Side-chain swaps in a nanobody against a DUF86 protein

The target was a DUF86 domain-containing protein from Planctomycetota: MPRDRSDFKYVWDMLEAAKVVTSLTATKTLAEYEADIALRYAVERGVEIIGEAARGVSDDFREKHHNIPWSAIIATRHIIAHEYGDLQHDKLWRIATTHIPSLMTQLEAIIATNPPPRSN

The starting binder was this nanobody, numbered sequentially along its chain: QVQLQESGGGLVQPGGSLRLSCAASGDTKNIQRIGWYRQAPGHQRELVAVKAKRGPPKYTESVKGRFTISRDNARKMVYLQMNSLKPEDTAVYYCNAEYEDVINGVWVKYDYWGQGTQVTVSS

Predicted complex (target, then binder):
Amino acid sequence: MPRDRSDFKYVWDMLEAAKVVTSLTATKTLAEYEADIALRYAVERGVEIIGEAARGVSDDFREKHHNIPWSAIIATRHIIAHEYGDLQHDKLWRIATTHIPSLMTQLEAIIATNPPPRSN
Amino acid sequence: QVQLQESGGGLVQPGGSLRLSCAASGDTKNIQRIGWYRQAPGHQRELVAVKAKRGPPKYTESVKGRFTISRDNARKMVYLQMNSLKPEDTAVYYCNAEYEDVINGVWVKYDYWGQGTQVTVSS
């Protein structure tokens, strides 16, 4: 039974969202991010997608890759919901520009050594 | 901050049993994985048993069927029941906790360790 297909689907979803977040922020400054509500919404949604996909990953897979901070990733959405003003944006910016690129590299390594199962 | 304190070590004959205890204090809510490592003289520290918040415990092969890890979340305790002890189980046993949180826009991941408790199995 290919339960690993489900886990790798979620890992793939996390990676694709991480790529979008990284692309959105790569040419921007914090000041530009804080001033651009459309950019902020896009990054917030990308981070939410990453967290939601991470929740779908099995406990066994999380244990195999426990160097990835699964609980912290999932909890990141609470920054979006529970904090005010520029400090909230700065905190999410820091995650998006420092932690998300590092996560992207880790997820790429997992996919490279465990490519998605072929449908045929 | 998390503090871990082991107890329950001692001298036991081959075939005997011991129960190790690890008391966790401080900010224990965000401990994601807790377990036991051991280190014999001249050897590297090795995993013995570990329990994540969810899912079954995992054991190194040499202790499967003999050791059982369990948690009492209300008392903030983790235990290692060690049965059918052998001389090769002689080591200092360490409690370890993996902590994860999101603090000020930083994904933090820390390992906390106890001081260790000596287990000696000899005839």

Nothing was measured, and every structure and outcome here is a computed prediction.

The first mutant carried Trp107Leu in the binder's CDR3 loop. The tryptophan had rested against target Pro69, Ala72, Ile73, Ile95, His99, Ile100 and Leu103, hydrogen-bonding to Thr76 and, through its backbone, to His99. The predicted verdict was strongly destabilizing for binding. No reliable bound arrangement emerged, probably because leucine, although hydrophobic, cannot fill the space of an indole ring or supply its hydrogen bond.

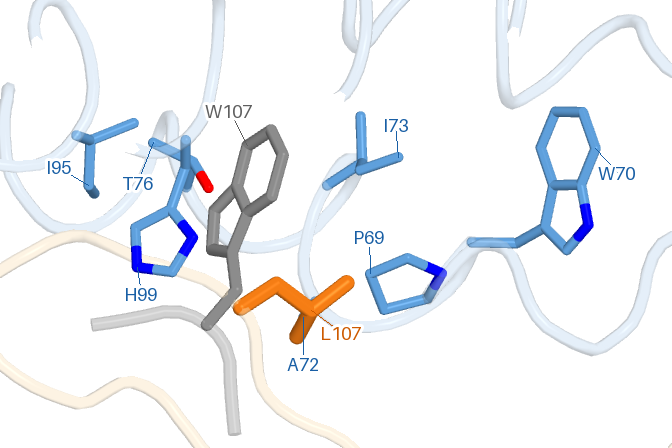
Trp107Leu is overlaid on the earlier pose, with the old side chain gray, the new one orange, and target residues including Ile73, Thr76 and Ile95 blue. In every panel, a dashed line is a polar contact in that particular model; the text counts only contacts that most of the models share.

The next swap, Glu100Leu, replaced a CDR3 glutamate that touched target Pro69 and Ser71 and hydrogen-bonded to the Ser71 backbone. Think of it as a large downgrade to predicted binding. The binder's placement became uncertain. A carboxylate suits the exposed backbone NH groups near the start of a helix, and leucine presumably could not stand in for it.

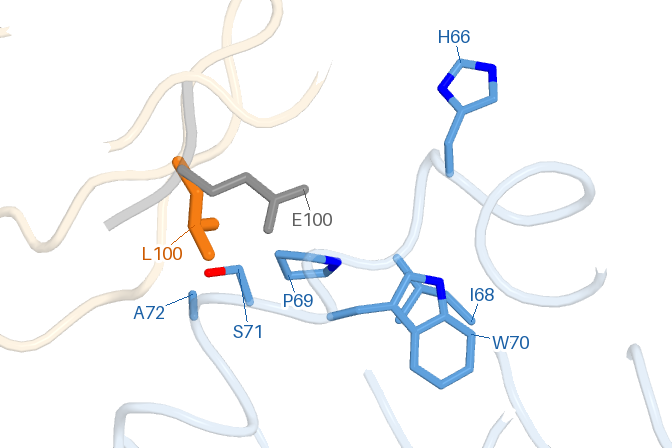
Glu100Leu is overlaid on the earlier pose near target Pro69 and Ser71.

Arg54Met, Val106His and Trp107Gln came together. Binder Arg54, in CDR2, had formed a salt bridge with target Asp59, while binder Val106 grazed target Arg94, Ile95 and His99 beside the tryptophan's site. The modelled grip was far looser than before, with no dependable pose. Losing the tryptophan could explain this, though its effect was not isolated.

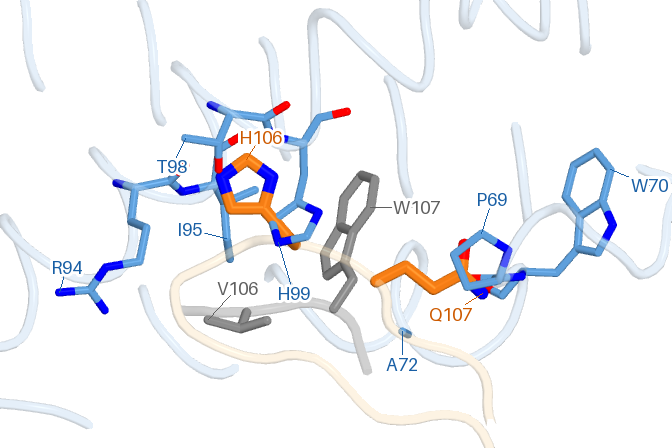
Trp107Gln and Val106His are overlaid on the earlier pose near target Ala72, Ile95 and His99.

Another mutant paired Glu100Leu with Gly105Glu. Binder Glu100 had held the target's Ser71 backbone, and the glycine had brushed target Lys91, Arg94, Ile95 and His99. The computed verdict was strongly destabilizing for binding. The complex was again unresolved, suggesting that a glutamate elsewhere in the loop did not replace the one removed.

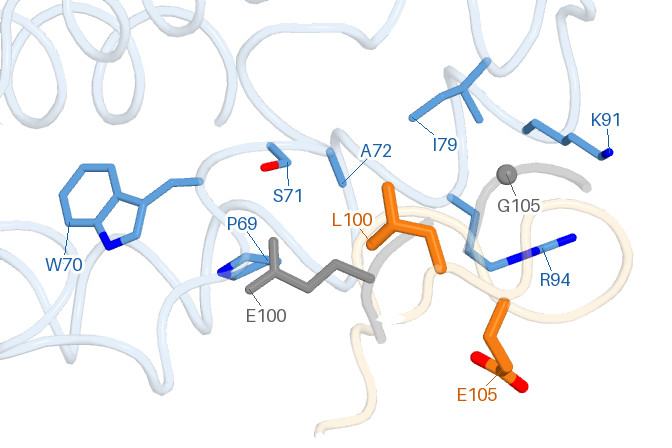
Glu100Leu and Gly105Glu appear with target Ser71, Lys91 and Arg94.

Gln32His, Glu100Arg and Gly105Met changed the same lightly engaged glycine and both binder residues that hydrogen-bonded to target Ser71. Think of the trio as a downgrade to predicted binding. The nanobody took a different pose, with its His32 against target Asp86 and Gln88, its Arg100 against Gln88, and its Met105 against Ile73 and His99. Losing the bonds to Ser71 may have released the original orientation.

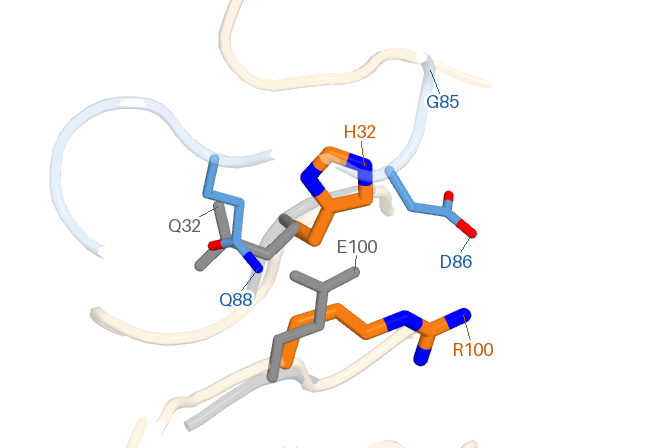
Glu100Arg and Gln32His appear near target Asp86 and Gln88, with the old binder overlaid on the new pose.

Val102Leu lengthened a CDR3 side chain that lay against target Ala72, Ala75 and Ile79. The predicted grip was tighter than before, and this mutant replaced the start as the best design so far. The leucine met target Ala75, Thr76 and Ile79, while binder Lys109 gained contact with target Pro69. The longer reach probably suited this largely nonpolar helix face.

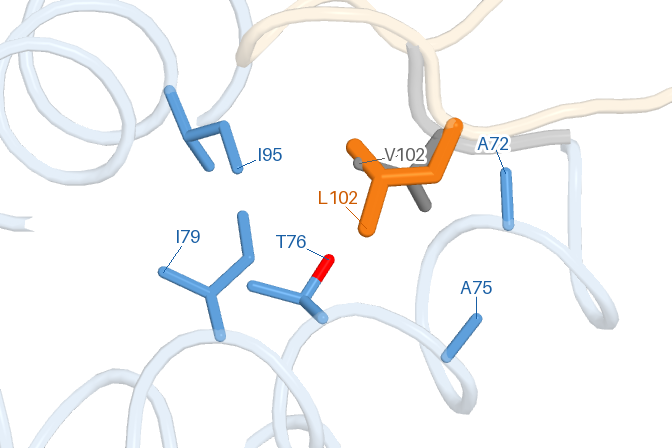
Val102Leu appears with target Ala75, Thr76 and Ile79.

On that background, Trp107Ile replaced the ring that lay among target Ile73, Ile95 and Ile100 and bonded to Thr76. The prediction marked it as strongly destabilizing for binding. As with leucine, no trustworthy pose was found, so hydrophobicity alone seemed insufficient here.

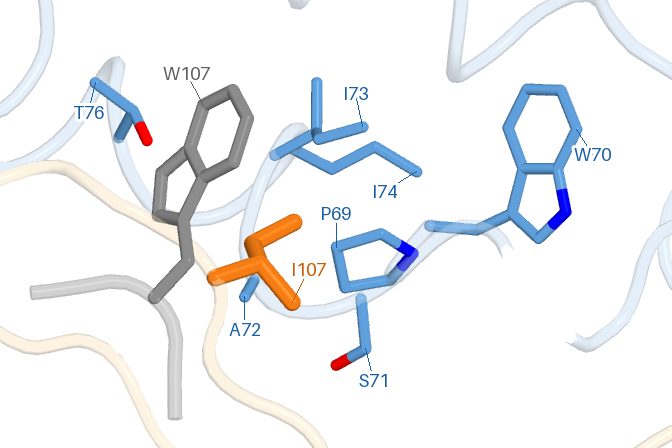
Trp107Ile is overlaid on the earlier pose near target Ala72, Ile73 and Thr76.

Gly55Val, Ile103Arg and Asn104Asp followed. The glycine had skimmed target Asp59, the isoleucine had no steady partner, and the asparagine's backbone bonded to target Arg94. Think of the set as an upgrade to predicted binding, and all three swaps were kept. Binder Val55 leaned on target Asp59 and Glu63, while binder Asp104 retained the backbone bond and touched target Lys91. Binder Arg103 found no lasting contact, and binder Lys58 lost its salt bridge to target Asp60. Added packing may have outweighed that loss, but no single swap could be credited.

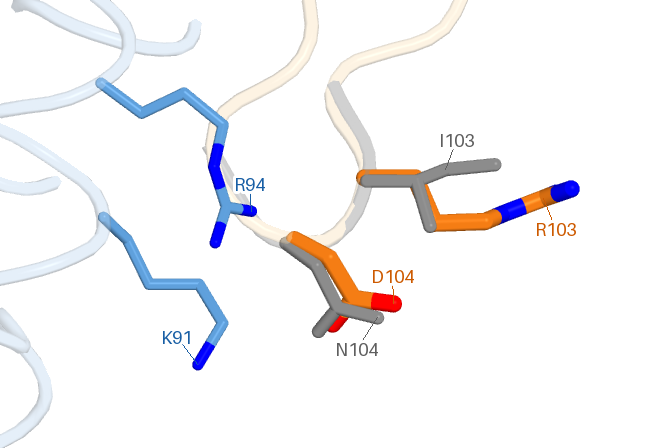
Asn104Asp and Ile103Arg appear with target Lys91 and Arg94.

Next came Ala52Gly and Asp104Leu. The alanine had only grazed target Glu63, while the aspartate engaged target Lys91 and Arg94. The modelled grip was tighter than before, making this the best design so far. Binder Gly52 remained marginal, but Leu104 spread across target Thr76, Ile79, Leu87, Gln88 and Lys91. Neighboring contacts shifted, and binder Trp107 lost its backbone bond to target His99. Covering more nonpolar surface was a plausible source of the gain, although the swaps were not tested separately.

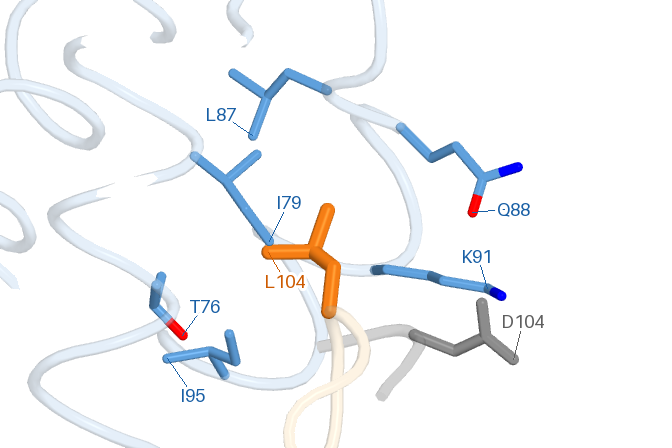
Asp104Leu appears near target Ile79, Leu87 and Lys91, with the old binder overlaid on the new pose.

Glu100Lys reversed the charge of a side chain that now bonded to the backbones of both target Ser71 and Ala72. The predicted verdict was strongly destabilizing for binding. The nanobody could not be placed with confidence, likely because lysine donates hydrogen bonds where this site called for an acceptor.

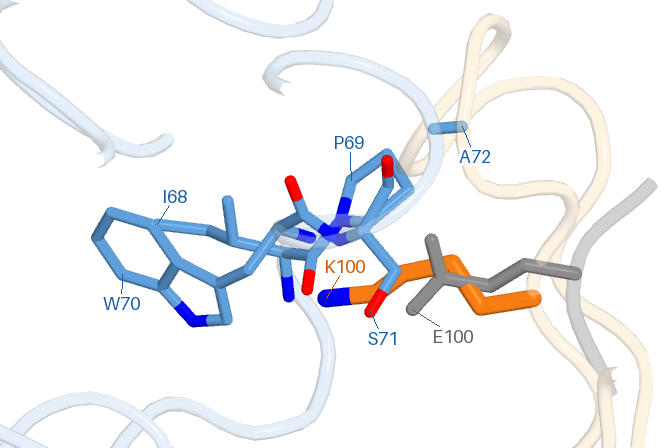
Glu100Lys is overlaid on the earlier pose near target Ser71 and Ala72.

Glu98Ile changed a CDR3 residue that touched and hydrogen-bonded to target His66. Think of it as a large downgrade to computed binding. The isoleucine made no consistent target contact, although binder Lys109 settled against target His66, Asn67 and Pro69. That extra packing apparently could not repay the lost polar interaction.

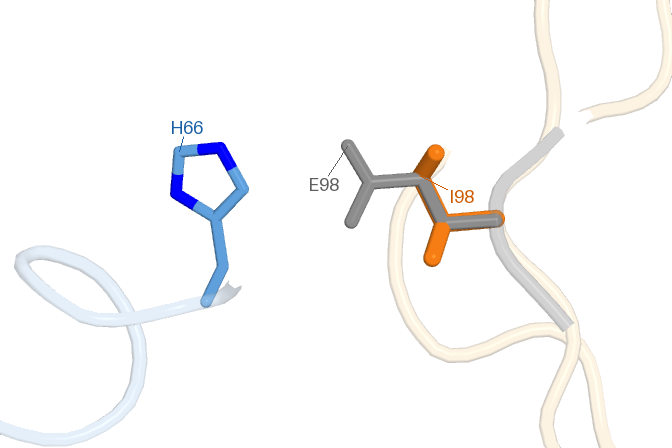
Glu98Ile appears with target His66.

Arg54Asn and Gly105Met were tried together. The arginine had paired with target Asp59 while sitting near the like-charged Arg62, and the glycine's backbone now bonded to target His99. The predicted grip was about the same as before, and neither swap was kept. Binder Asn54 still touched Asp59. Binder Met105 made a backbone bond to target Arg94 and covered Thr76, Ile79, Leu87, Lys91, Leu92 and Ile95, but binder Leu104 let go of Ile79, Leu87 and Gln88. The two hydrophobic side chains seemed to compete for one patch.

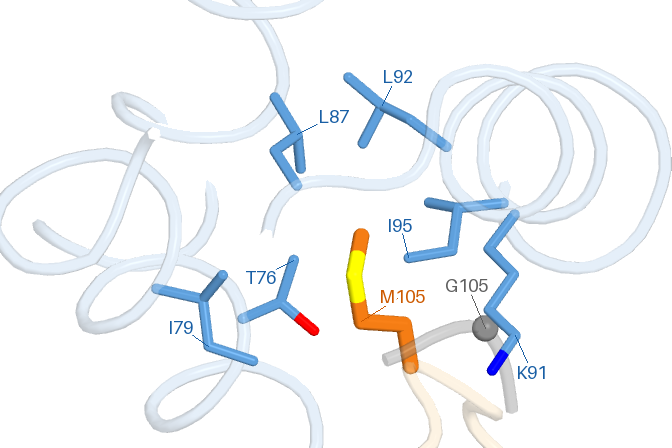
Gly105Met appears with target Ile79, Leu87, Leu92 and Ile95.

Glu100Tyr put an aromatic ring where the carboxylate had held the target backbone at Ser71 and Ala72. The computed verdict was strongly destabilizing for binding. Tyrosine still touched target Pro69 but bonded to the His66 backbone instead, and binder Leu104 lost some packing. A hydrogen bond to another site was apparently no substitute.

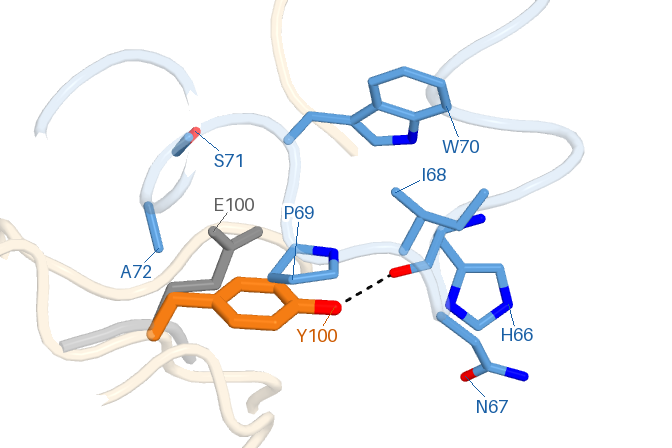
Glu100Tyr appears with target His66, Pro69 and Ser71.

Val55Asp, Leu104Asp and Val106Pro formed the next mutant. Binder Val55 had rested on target Asp59 and Glu63, Leu104 had covered the patch around target Ile79, and Val106 made only glancing contacts. Think of these swaps as a large downgrade to predicted binding, with no credible pose. Aspartate had been tolerated at binder position 104 earlier, so charge repulsion at 55 or a proline-constrained loop may have added to the lost packing.

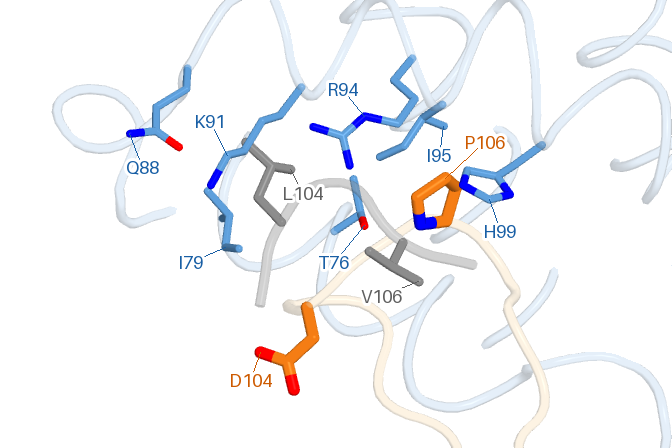
Leu104Asp and Val106Pro are overlaid on the earlier pose near target Ile79, Lys91 and Ile95.

Asp101Trp enlarged a CDR3 residue that scarcely reached target Ala72. The modelled grip was far looser than before. The tryptophan was just as peripheral, but binder Glu100 lost its bond to target Ala72, while binder Trp107 regained its bond to target His99. These mixed changes did not clearly explain so large a drop, though the aspartate may have supported the loop's shape.

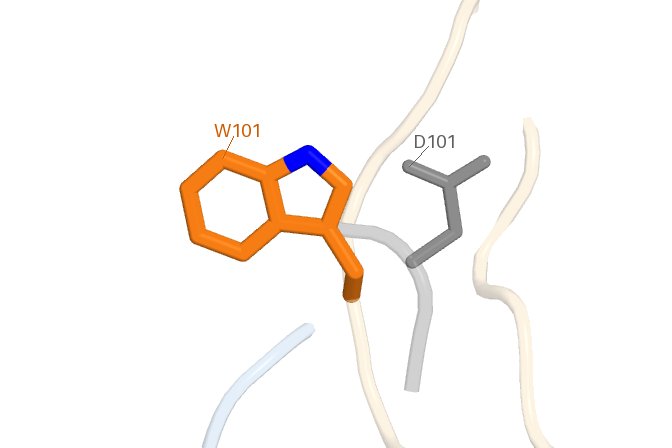
Asp101Trp appears with no target residue close enough to be drawn.

Arg33Asn was combined with Asp101Glu. The CDR1 arginine had formed a salt bridge with target Glu63 and lain against His66, whereas the aspartate only brushed target Ala72. The predicted verdict was strongly destabilizing for binding, and no reliable complex emerged. The missing salt bridge was a likely contributor, but binder position 101 had also proved sensitive.

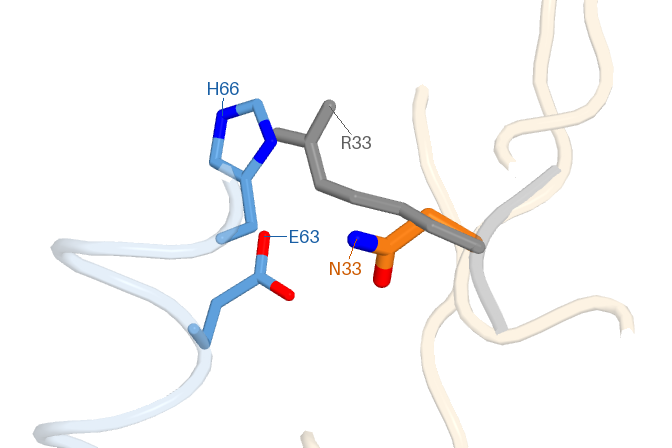
Arg33Asn is overlaid on the earlier pose near target Glu63 and His66.

Arg54Thr, on its own, replaced the binder's salt-bridge partner for target Asp59. Think of it as a downgrade to expected binding. Threonine hydrogen-bonded to Asp59, probably a poorer exchange for arginine's charge and packing. Asparagine had shown no net cost here, but it had kept the packing and came with a second swap.

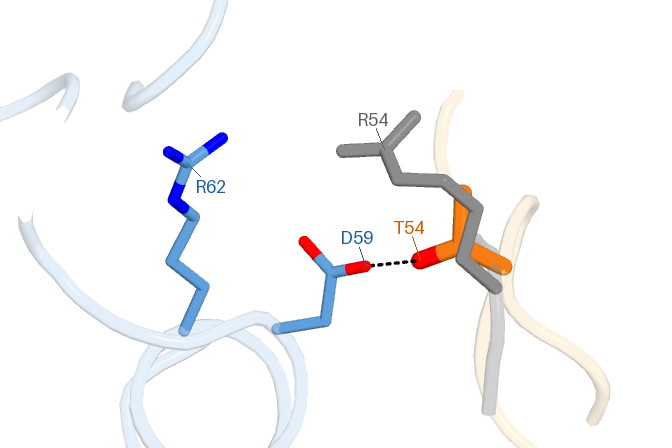
Arg54Thr appears with target Asp59 and Arg62.

Leu104Asn and Trp107Leu altered the leucine on target Ile79 and Leu87 along with the tryptophan, whose contacts now extended to target Val47 and Ile50. The predicted grip was far looser than before. The binder had no well-defined placement, in keeping with every other loss of Trp107, though the asparagine's share was unknown.

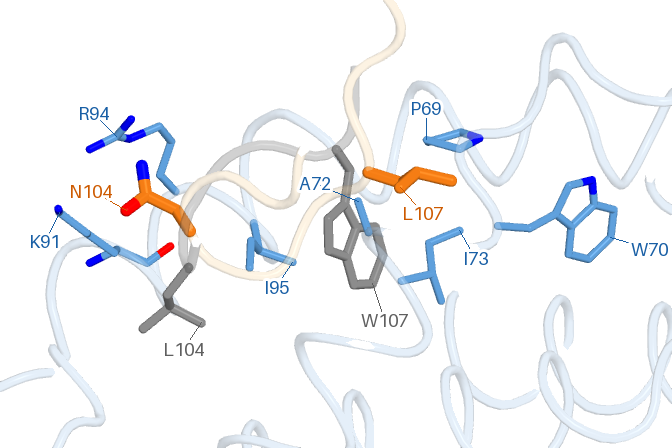
Trp107Leu and Leu104Asn are overlaid on the earlier pose near target Ile73, Lys91 and Ile95.

The best design overall carried Ala52Gly, Gly55Val, Val102Leu, Ile103Arg and Asn104Leu, the last by way of aspartate. It had a confidently modelled interface and was predicted to bind far better than the start: QVQLQESGGGLVQPGGSLRLSCAASGDTKNIQRIGWYRQAPGHQRELVAVKGKRVPPKYTESVKGRFTISRDNARKMVYLQMNSLKPEDTAVYYCNAEYEDLRLGVWVKYDYWGQGTQVTVSS

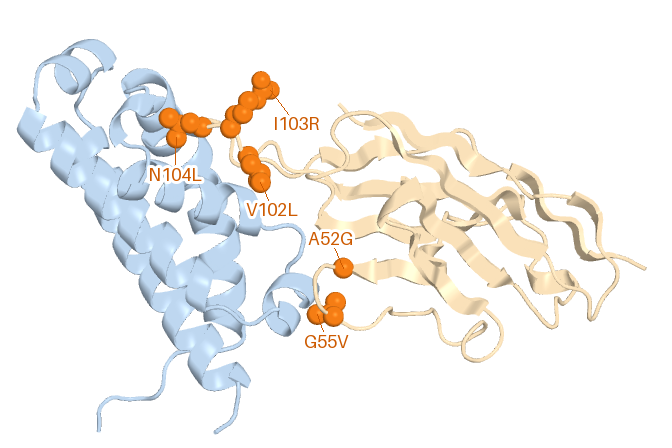
The final complex shows the target in pale blue and the binder in pale orange, with side chains that differ from the start as orange spheres.

Against this target, the predictions favored a hydrophobic CDR3 surface built around Trp107, whose ring reached target Ile73, Ile95 and Ile100 while bonding to Thr76. They favored leucine at binder position 102, along the helix bearing target Ala72 and Ala75. Leucine at 104, which arrived alongside Gly52, covered target Ile79 and Leu87. Around this core, they favored specific polar pairs: binder Glu100 with the target backbone at Ser71 and Ala72, binder Glu98 with target His66, binder Arg54 with target Asp59 and, less certainly, binder Arg33 with target Glu63.

The predictions argued against shrinking binder Trp107, removing the carboxylates at 98 and 100, or treating Asp101 as free to change because it hardly met the target. They favored extending nonpolar contact onto target surface not already covered, while leaving the aromatic anchor and the polar pairs intact.